Mutating a minibinder against the sigma factor SigW

The target is the ECF RNA polymerase sigma factor SigW from Planctomycetia.

Target sequence: MQSNFDLIQAVTGRNDQEAFAQIVVRYERLVWTVAWGELHDYHATQDVTQETFLIAHRRLRELRDPDAVGFWLSKIARREAQRTRKRTPITRPIEELNPVDDQSAKSVDLADKTLLDAVAKLPEHERVVTVLRFFDGHSVAEIAEITGRPVGTVTKQLSRAINRLKRSLQAETPVTKISLHPSRSYHAH

Starting binder sequence: MSDQEYRELFGMSDEEFEDFLETKKKVRYVMENYGIDKSPRKEMKKFLRNLKKALGLISPDAED

Predicted starting complex, target first:
């Protein structure tokens, strides 16, 4: 598996299209996840994902640290998704957000939407390793090679991401469950 | 953005624009054959199932 440094050098030095295709394979799911966090629409998210890589190809020489390519792509994706969101304003009343589409959205578990949002809010280095591990299915050793990070660093980042996601989900659930009881008291009481 | 808007944004020569179009074809091919565009909802559900296992929300033995 070629490093990010090797792939980026091949693209910027000799316009190696196969090296760029490998960058796309490697990071497409990360970029998609970031764009989804802004758009919540499959078609728009797919369009922004493609646009992100086209912009990235033209600007790849601006990237100073090859190990930061995931973070850099995420920034481009977020900017492009926000631009797309402004071009598609909500002009319908909320009850007309398509009851059928709402049923499709409700068939997407609300916990699933909450978990995706929590992933989108992870610190960038934690999000990168989380997506590579669980979306792309890479081993910790493969992630270390891809990112140029020591295995121990990848393991720590994954552990921190898991703990952060658990806390995010617990914060939304325990307060809600507690508020069903007439006596609303904090545990510190 | 349209192809023409990209060309204007980056000030592309004819040669650079042909390269851009080839790059666009490659990116689209990868996304359609190796990426989420193949089956977006299925890929997303697989991701979340794997993550839920790691979070302890479902059994590690749960398989597709």
């Amino acid at each position: 598996m070629q490093s990010n440094f090797d792939l980026i050098q091949a693209v910027t030095g000799r316009n190696d299209q196969e090296a760029f295709a490998q960058i796309v394979v490697r990071y497409e799911r990360l970029v998609w996840t970031v764009a989804w966090g802004e758009l919540h629409d499959y078609h728009a998210t797919q369009d922004v994902t493609q646009e992100t890589f086209l912009i990235a190809h033209r600007r790849l020489r601006e990237l100073r640290d090859p190990d930061a390519v995931g973070f850099w792509l995420s920034k481009i994706a977020r900017r492009e998704a926000q631009r797309t969101r402004k071009r598609t304003p909500i002009t319908r009343p909320i009850e007309e957000l398509n009851p059928v589409d709402d049923q499709s959205a409700k068939s997407v578990d609300l916990a699933d939407k909450t978990l995706l949002d929590a992933v989108a809010k992870l610190p960038e280095h934690e999000r990168v390793v989380t997506v590579l591990r669980f979306f792309d299915g890479h081993s910790v050793a493969e992630i270390a090679e891809i990112t140029g990070r020591p295995v121990g660093t990848v393991t720590k980042q994954l552990s921190r991401a898991i703990n952060r996601l658990k806390r995010s989900l617990q914060a939304e659930t325990p307060v809600t469950k507690i508020s069903l009881h007439p006596s609303r008291s904090y545990h510190a009481h | 953005m349209s192809d023409q808007e990209y060309r204007e944004l980056f000030g592309m020569s004819d040669e650079e624009f042909e390269d851009f179009l080839e790059t666009k074809k490659k990116v689209r091919y990868v996304m359609e054959n190796y990426g989420i565009d193949k089956s977006p909802r299925k890929e997303m559900k697989k991701f979340l199932r794997n993550l839920k296992k790691a979070l302890g929300l479902i059994s590690p033995d749960a398989e597709d």

Every structure and effect on binding described here comes from computation, not experiment.

What does I36->E do in the loop between the binder's second and third helices? Predicted binding is essentially unchanged, and the starting sequence remains the working design. I36 lies against target E28, R29, W32 and F135, with a backbone hydrogen bond to E28, whereas the glutamate finds no lasting partner. New contacts from binder P40 and M44 to target P99 may offset the loss.

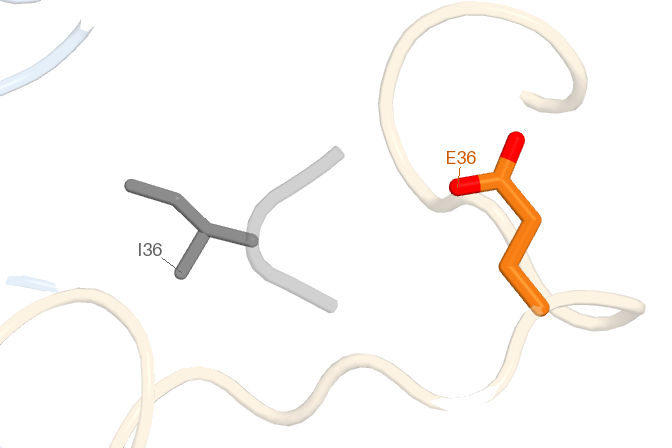
I36->E with the old binder laid onto the new pose, the old side chain gray and the new one orange; target residues, blue in other close-ups, are too distant to appear. Each close-up shows one of several predicted models, with close polar atoms joined by dashes; some don't hold up in repeat predictions, and the text doesn't count them.

How does F10->I fare in the first helix? It leaves predicted binding about the same and is not kept. The phenylalanine rests on target R58, which the isoleucine only grazes. Binder Y6 gains a hydrogen bond to that arginine, possibly making up for the missing ring.

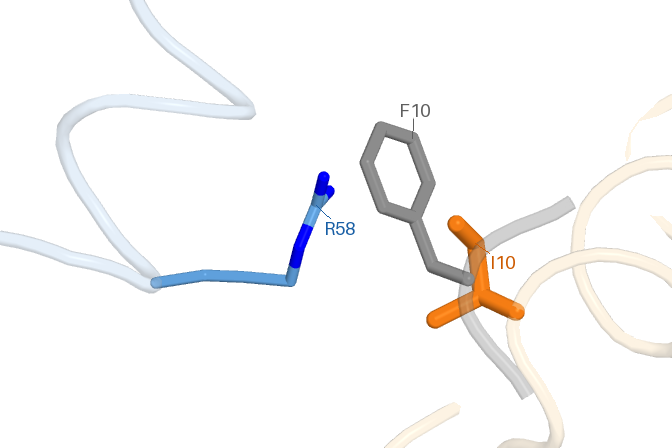
F10->I beside target R58, with the old binder laid onto the new pose.

What follows from D37->R + L48->M? Predicted binding is reduced, so both are dropped. The arginine still touches target Q46 but lacks the aspartate's hydrogen bond to it. The methionine keeps the leucine's partners, target D112, L115 and L116, while binder M44 loses target W32. The effects of the two mutations cannot be separated here.

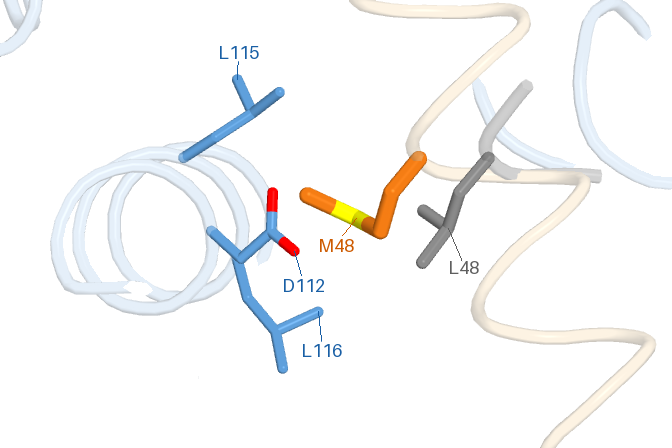
L48->M with target D112, L115 and L116.

What happens with L51->F in the third helix? Predicted binding is greatly reduced, and the leucine stays. L51 sits among the hydrophobic target residues L115, F134 and L165. The variant cannot be placed reliably on the target, so its contacts are unknown, but a rigid ring may be too bulky for this space.

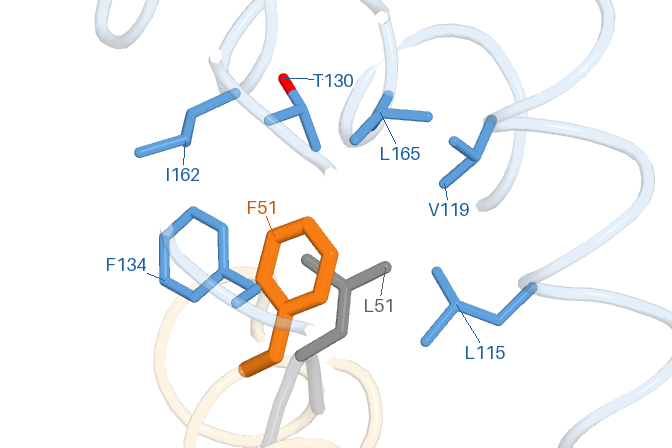
L51->F among target L115, V119, T130, F134, I162 and L165.

One turn along that helix, what does L55->E do? This variant has sharply reduced predicted binding and is discarded. L55 lies against target L115, I162, L165 and K166, and with glutamate there is no dependable model of the complex. Putting a charge into a mostly nonpolar patch is the likely cost, even with a lysine nearby.

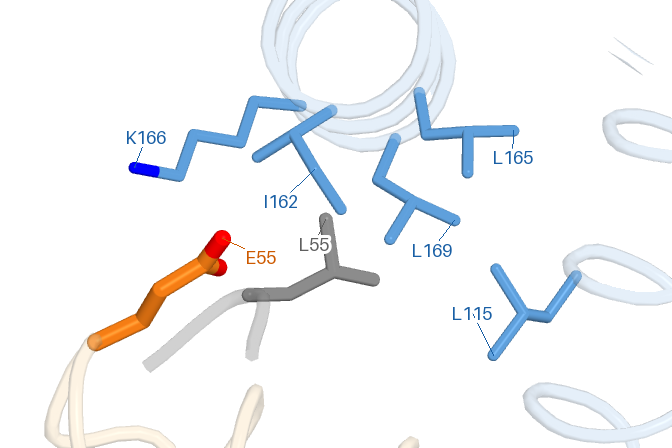
L55->E laid onto the earlier design's pose, with target L115, I162, L165, K166 and L169.

How does the binder respond to I36->G + N50->G? Its predicted binding is reduced, and neither glycine is retained. Position 36 loses its stable contacts. N50 lies against target F134 and hydrogen bonds to its backbone, whereas G50 hardly reaches it. Since I36->E sheds the same loop contacts harmlessly, the cause may be position 50 or the flexibility of glycine, though neither is tested alone.

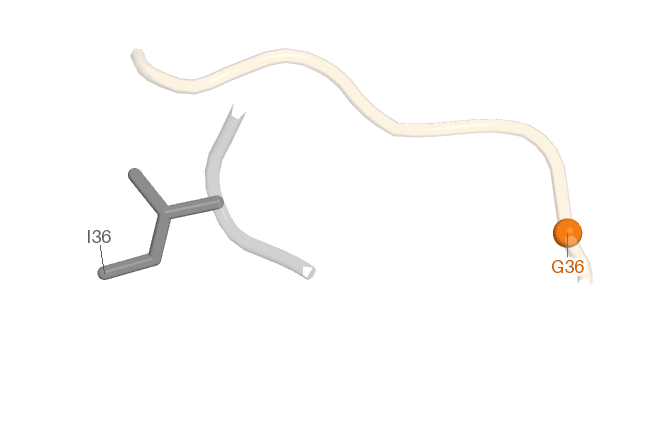
I36->G with the old binder laid onto the new pose and no target residue near enough to draw.

What comes of L48->M + L51->Y? Predicted binding is greatly reduced, so both leucines remain. Between them they cover target D112, L115, L116, F134 and L165, while the variant's placement is too uncertain to assign contacts. The resemblance to L51->F suggests that an aromatic ring fits poorly at 51, although the methionine may contribute.

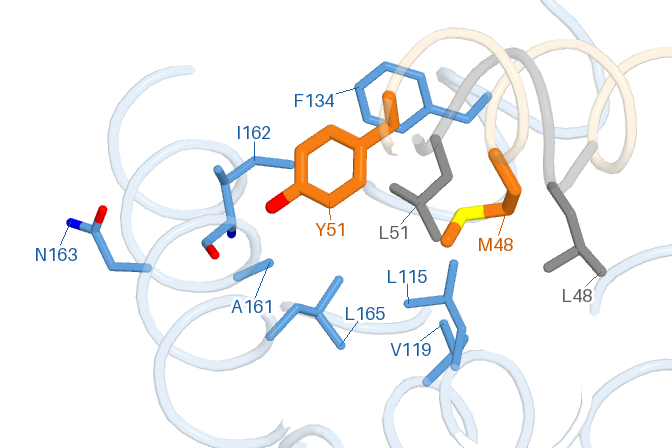
L48->M + L51->Y laid onto the earlier design's pose, near target residues including L115, V119, F134, I162 and L165.

In the second helix, what is the effect of K26->V? Predicted binding is improved, and this variant becomes the working design. The lysine forms a salt bridge with target E18 and touches A21. Valine gives up the bridge and settles against target Q17 and A21, while binder D37 gains a hydrogen bond to target Y42. Compact nonpolar packing may be worth more here than a charge pair on a flexible side chain.

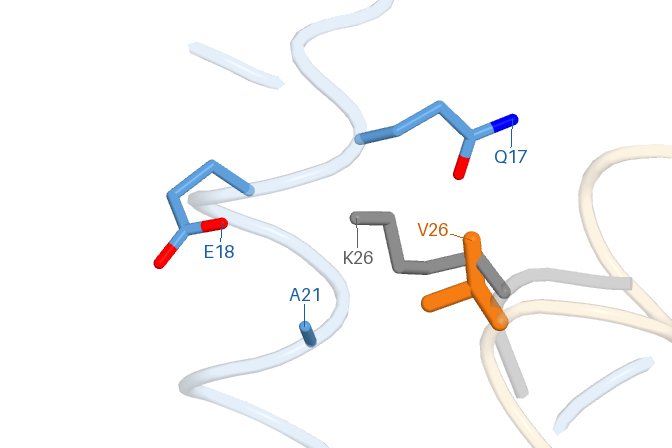
K26->V with target Q17, E18 and A21.

What about K24->R in the same helix? There is no appreciable change in predicted binding, so lysine stays. In the working design K24 lies along target Q50 and L54. Arginine keeps the L54 contact and hydrogen bonds to Q50, suggesting that either long, positive side chain can fill the role.

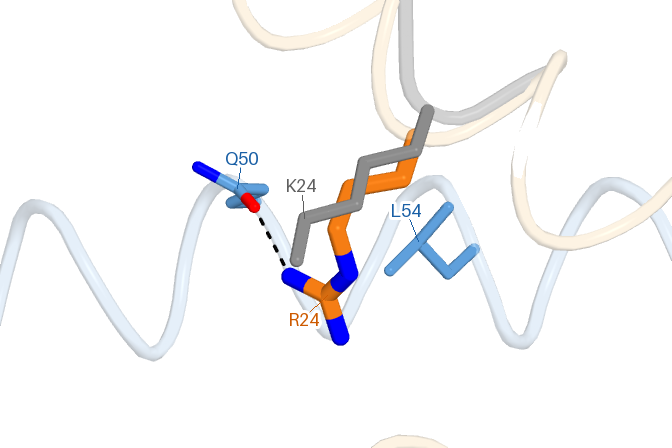
K24->R beside target Q50 and L54.

Where does V26->A + M31->H lead? To greatly reduced predicted binding, and the pair is set aside. Alanine loses the valine's contact with target A21 and only brushes Q17. M31 spans target Q46, T49 and Q50, whereas histidine meets target E28 and Q50. Hydrogen bonds from binder R28 to target Q50 and binder D37 to target Y42 also disappear. Poorer packing at either mutated position could be responsible.

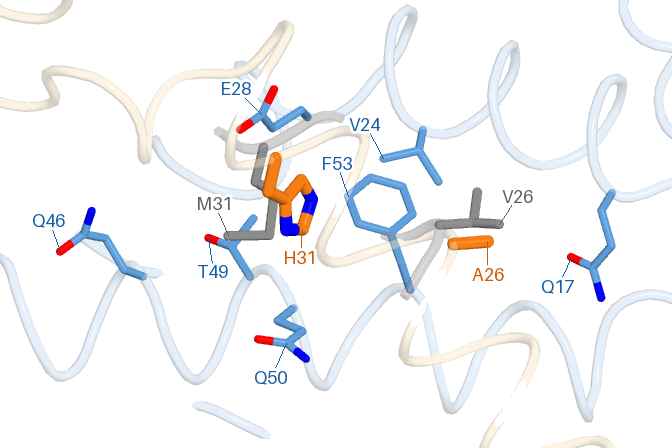
V26->A + M31->H with target Q17, V24, E28, Q46, T49, Q50 and F53.

How does R28->E + L51->A compare with the working design? Predicted binding is reduced, and neither mutation is carried forward. Binder residue 28 hydrogen bonds to target Q50 with either charge. Alanine at 51 loses target L165 and scarcely reaches L115 and F134. An underfilled hydrophobic pocket is a plausible explanation, but the charge reversal cannot be excluded.

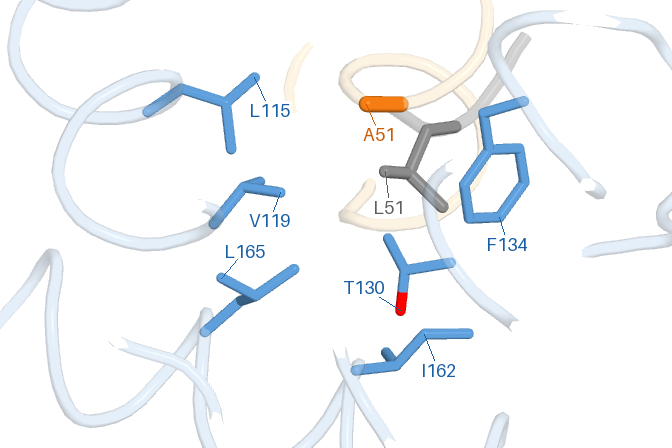
L51->A among target L115, V119, T130, F134, I162 and L165.

What does Y6->F + I36->V do? The pair improves predicted binding, and both join the working design. Y6 touches and hydrogen bonds to target E51. Without the hydroxyl, the ring lies against target E51, L54 and I55, a largely nonpolar setting that may suit phenylalanine. Valine at 36 loses target R29 but keeps W32, F135 and the backbone hydrogen bond to E28. Neither mutation can be credited alone.

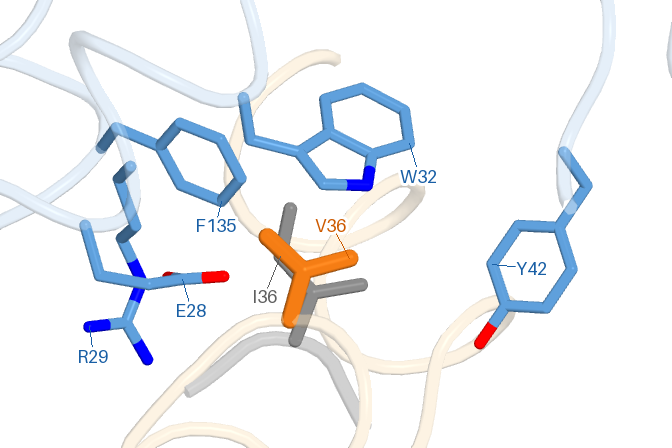
I36->V with target E28, R29, W32, Y42 and F135.

Near the start of the third helix, how does P40->L fare? Predicted binding is reduced, so proline stays. P40 touches target Y42, and leucine reaches both Y42 and W32. A close approach of like charges, binder K38 and target R29, also goes away. These contacts do not explain the result; perhaps proline's constrained backbone helps position the helix.

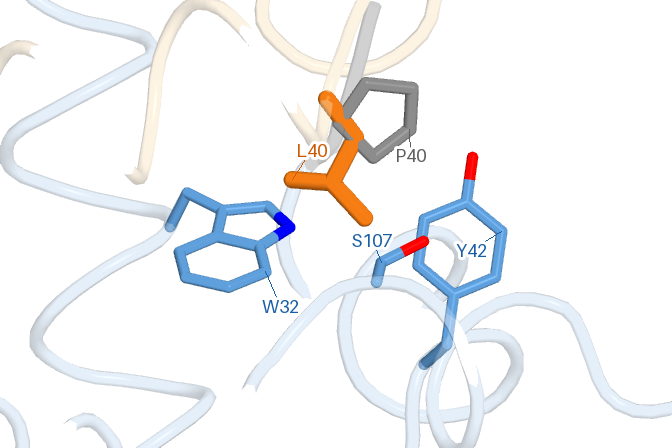
P40->L with target W32, Y42 and S107.

Back in the loop, what follows from D37->S? Predicted binding holds about level, and the working design keeps its aspartate. Serine still touches target Q46 but loses the hydrogen bonds to Y42 and Q46, so those bonds appear dispensable. The lost Q46 bond is therefore a doubtful explanation for the earlier D37->R + L48->M result.

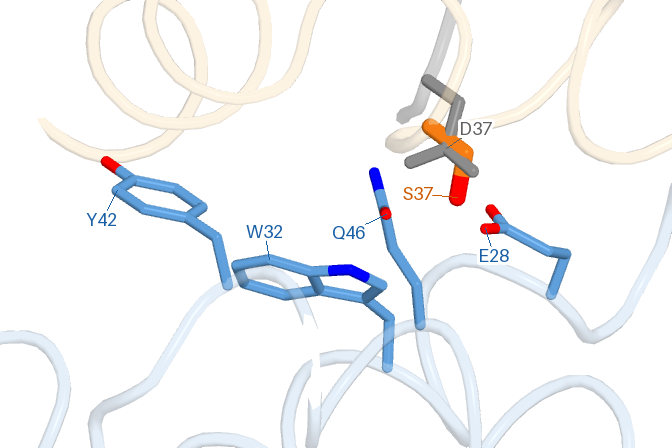
D37->S with target E28, W32, Y42 and Q46.

What is the result of K24->V? Predicted binding is strongly reduced, and the mutation is rejected. Valine keeps target L54 but no longer reaches Q50. Among other shifts, binder M1 loses its backbone hydrogen bond to target E51, and binder F6 comes away from target E51 and L54. Given that arginine is tolerated, a long side chain at 24 may help hold this region together.

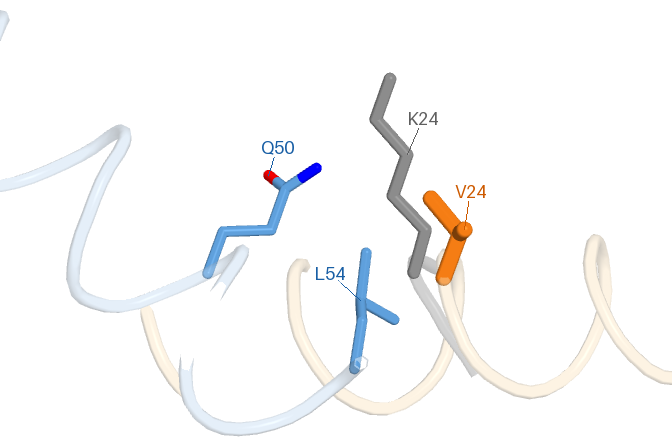
K24->V beside target Q50 and L54.

What happens when F47->Y adds a hydroxyl to the third helix? A large reduction in predicted binding follows, so phenylalanine stays. F47 nestles among target L116, V119, F134 and F135. Tyrosine retains only F135 of these and instead touches and hydrogen bonds to target R29. Binder E43 loses its salt bridge to R29, and binder N50 its hydrogen bond to target F134. The hydroxyl probably suits the nonpolar pocket poorly, displacing the ring and disturbing its neighbours.

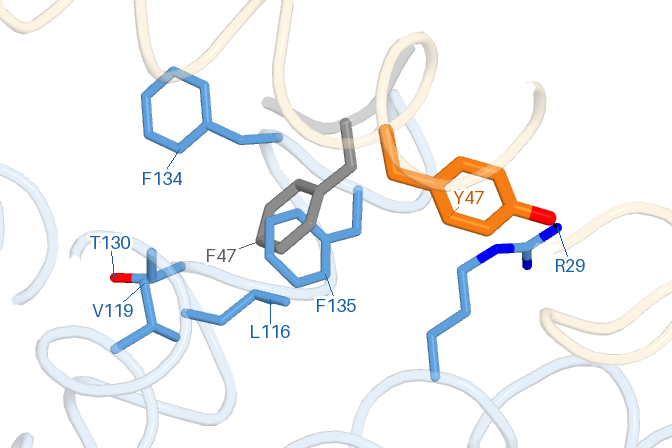
F47->Y with target R29, L116, V119, T130, F134 and F135.

How does M44->V affect the design? Predicted binding is improved, and the valine enters the working design. Methionine touches target W32 and L116, while valine touches only W32. The contacts alone do not account for the gain, though a short side chain with less freedom to lose may be easier to accommodate.

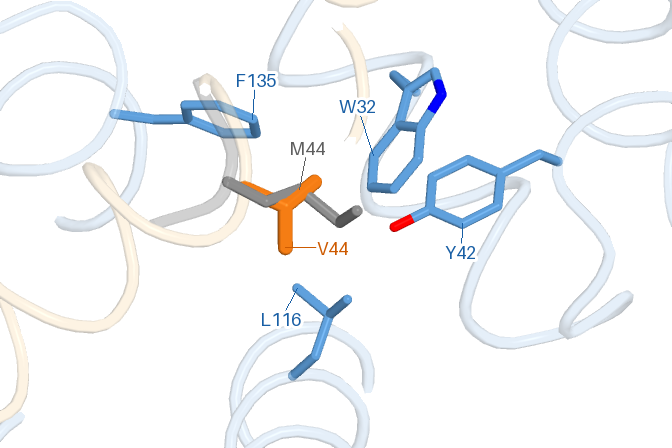
M44->V with target W32, Y42, L116 and F135.

The best design overall carries Y6->F + K26->V + I36->V + M44->V. Its predicted binding is greatly improved over the start, and its interface is modelled with confidence.

Final binder sequence: MSDQEFRELFGMSDEEFEDFLETKKVVRYVMENYGVDKSPRKEVKKFLRNLKKALGLISPDAED

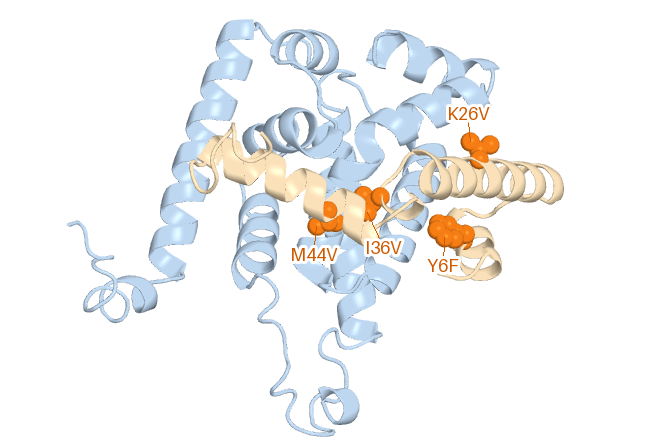
The whole final complex, with the target pale blue, the binder pale orange and the side chains that differ from the start as orange spheres.

Against this target, the predictions favor a closely fitted hydrophobic face on the binder's third helix. That means phenylalanine at 47 for target L116, V119, F134 and F135, and leucines at 51 and 55 for the patch around target L115 and L165. Binder L48 lies alongside, and binder E43 and K52 flank this face with salt bridges to target R29 and D112. Near target Y42 and W32, proline at 40 and valine at 44 are preferred.

On the second helix, the predictions favor valine at 26 against target Q17 and A21, and a long lysine or arginine at 24 reaching target Q50 and L54. Binder F6, M31, V36 and N50 also belong to the best design, though their support comes from paired mutations. Positions 10, 36 and 37 each tolerate a substitution that removes contacts.

The changes to avoid, by these predictions, are a hydroxyl on the ring at 47, an aromatic ring or possibly a very small side chain at 51, a negative charge at 55, leucine at 40 and a short, branched side chain at 24. The modelled interface appears to reward side chains of suitable size and polarity more than it rewards extra contacts or hydrogen bonds.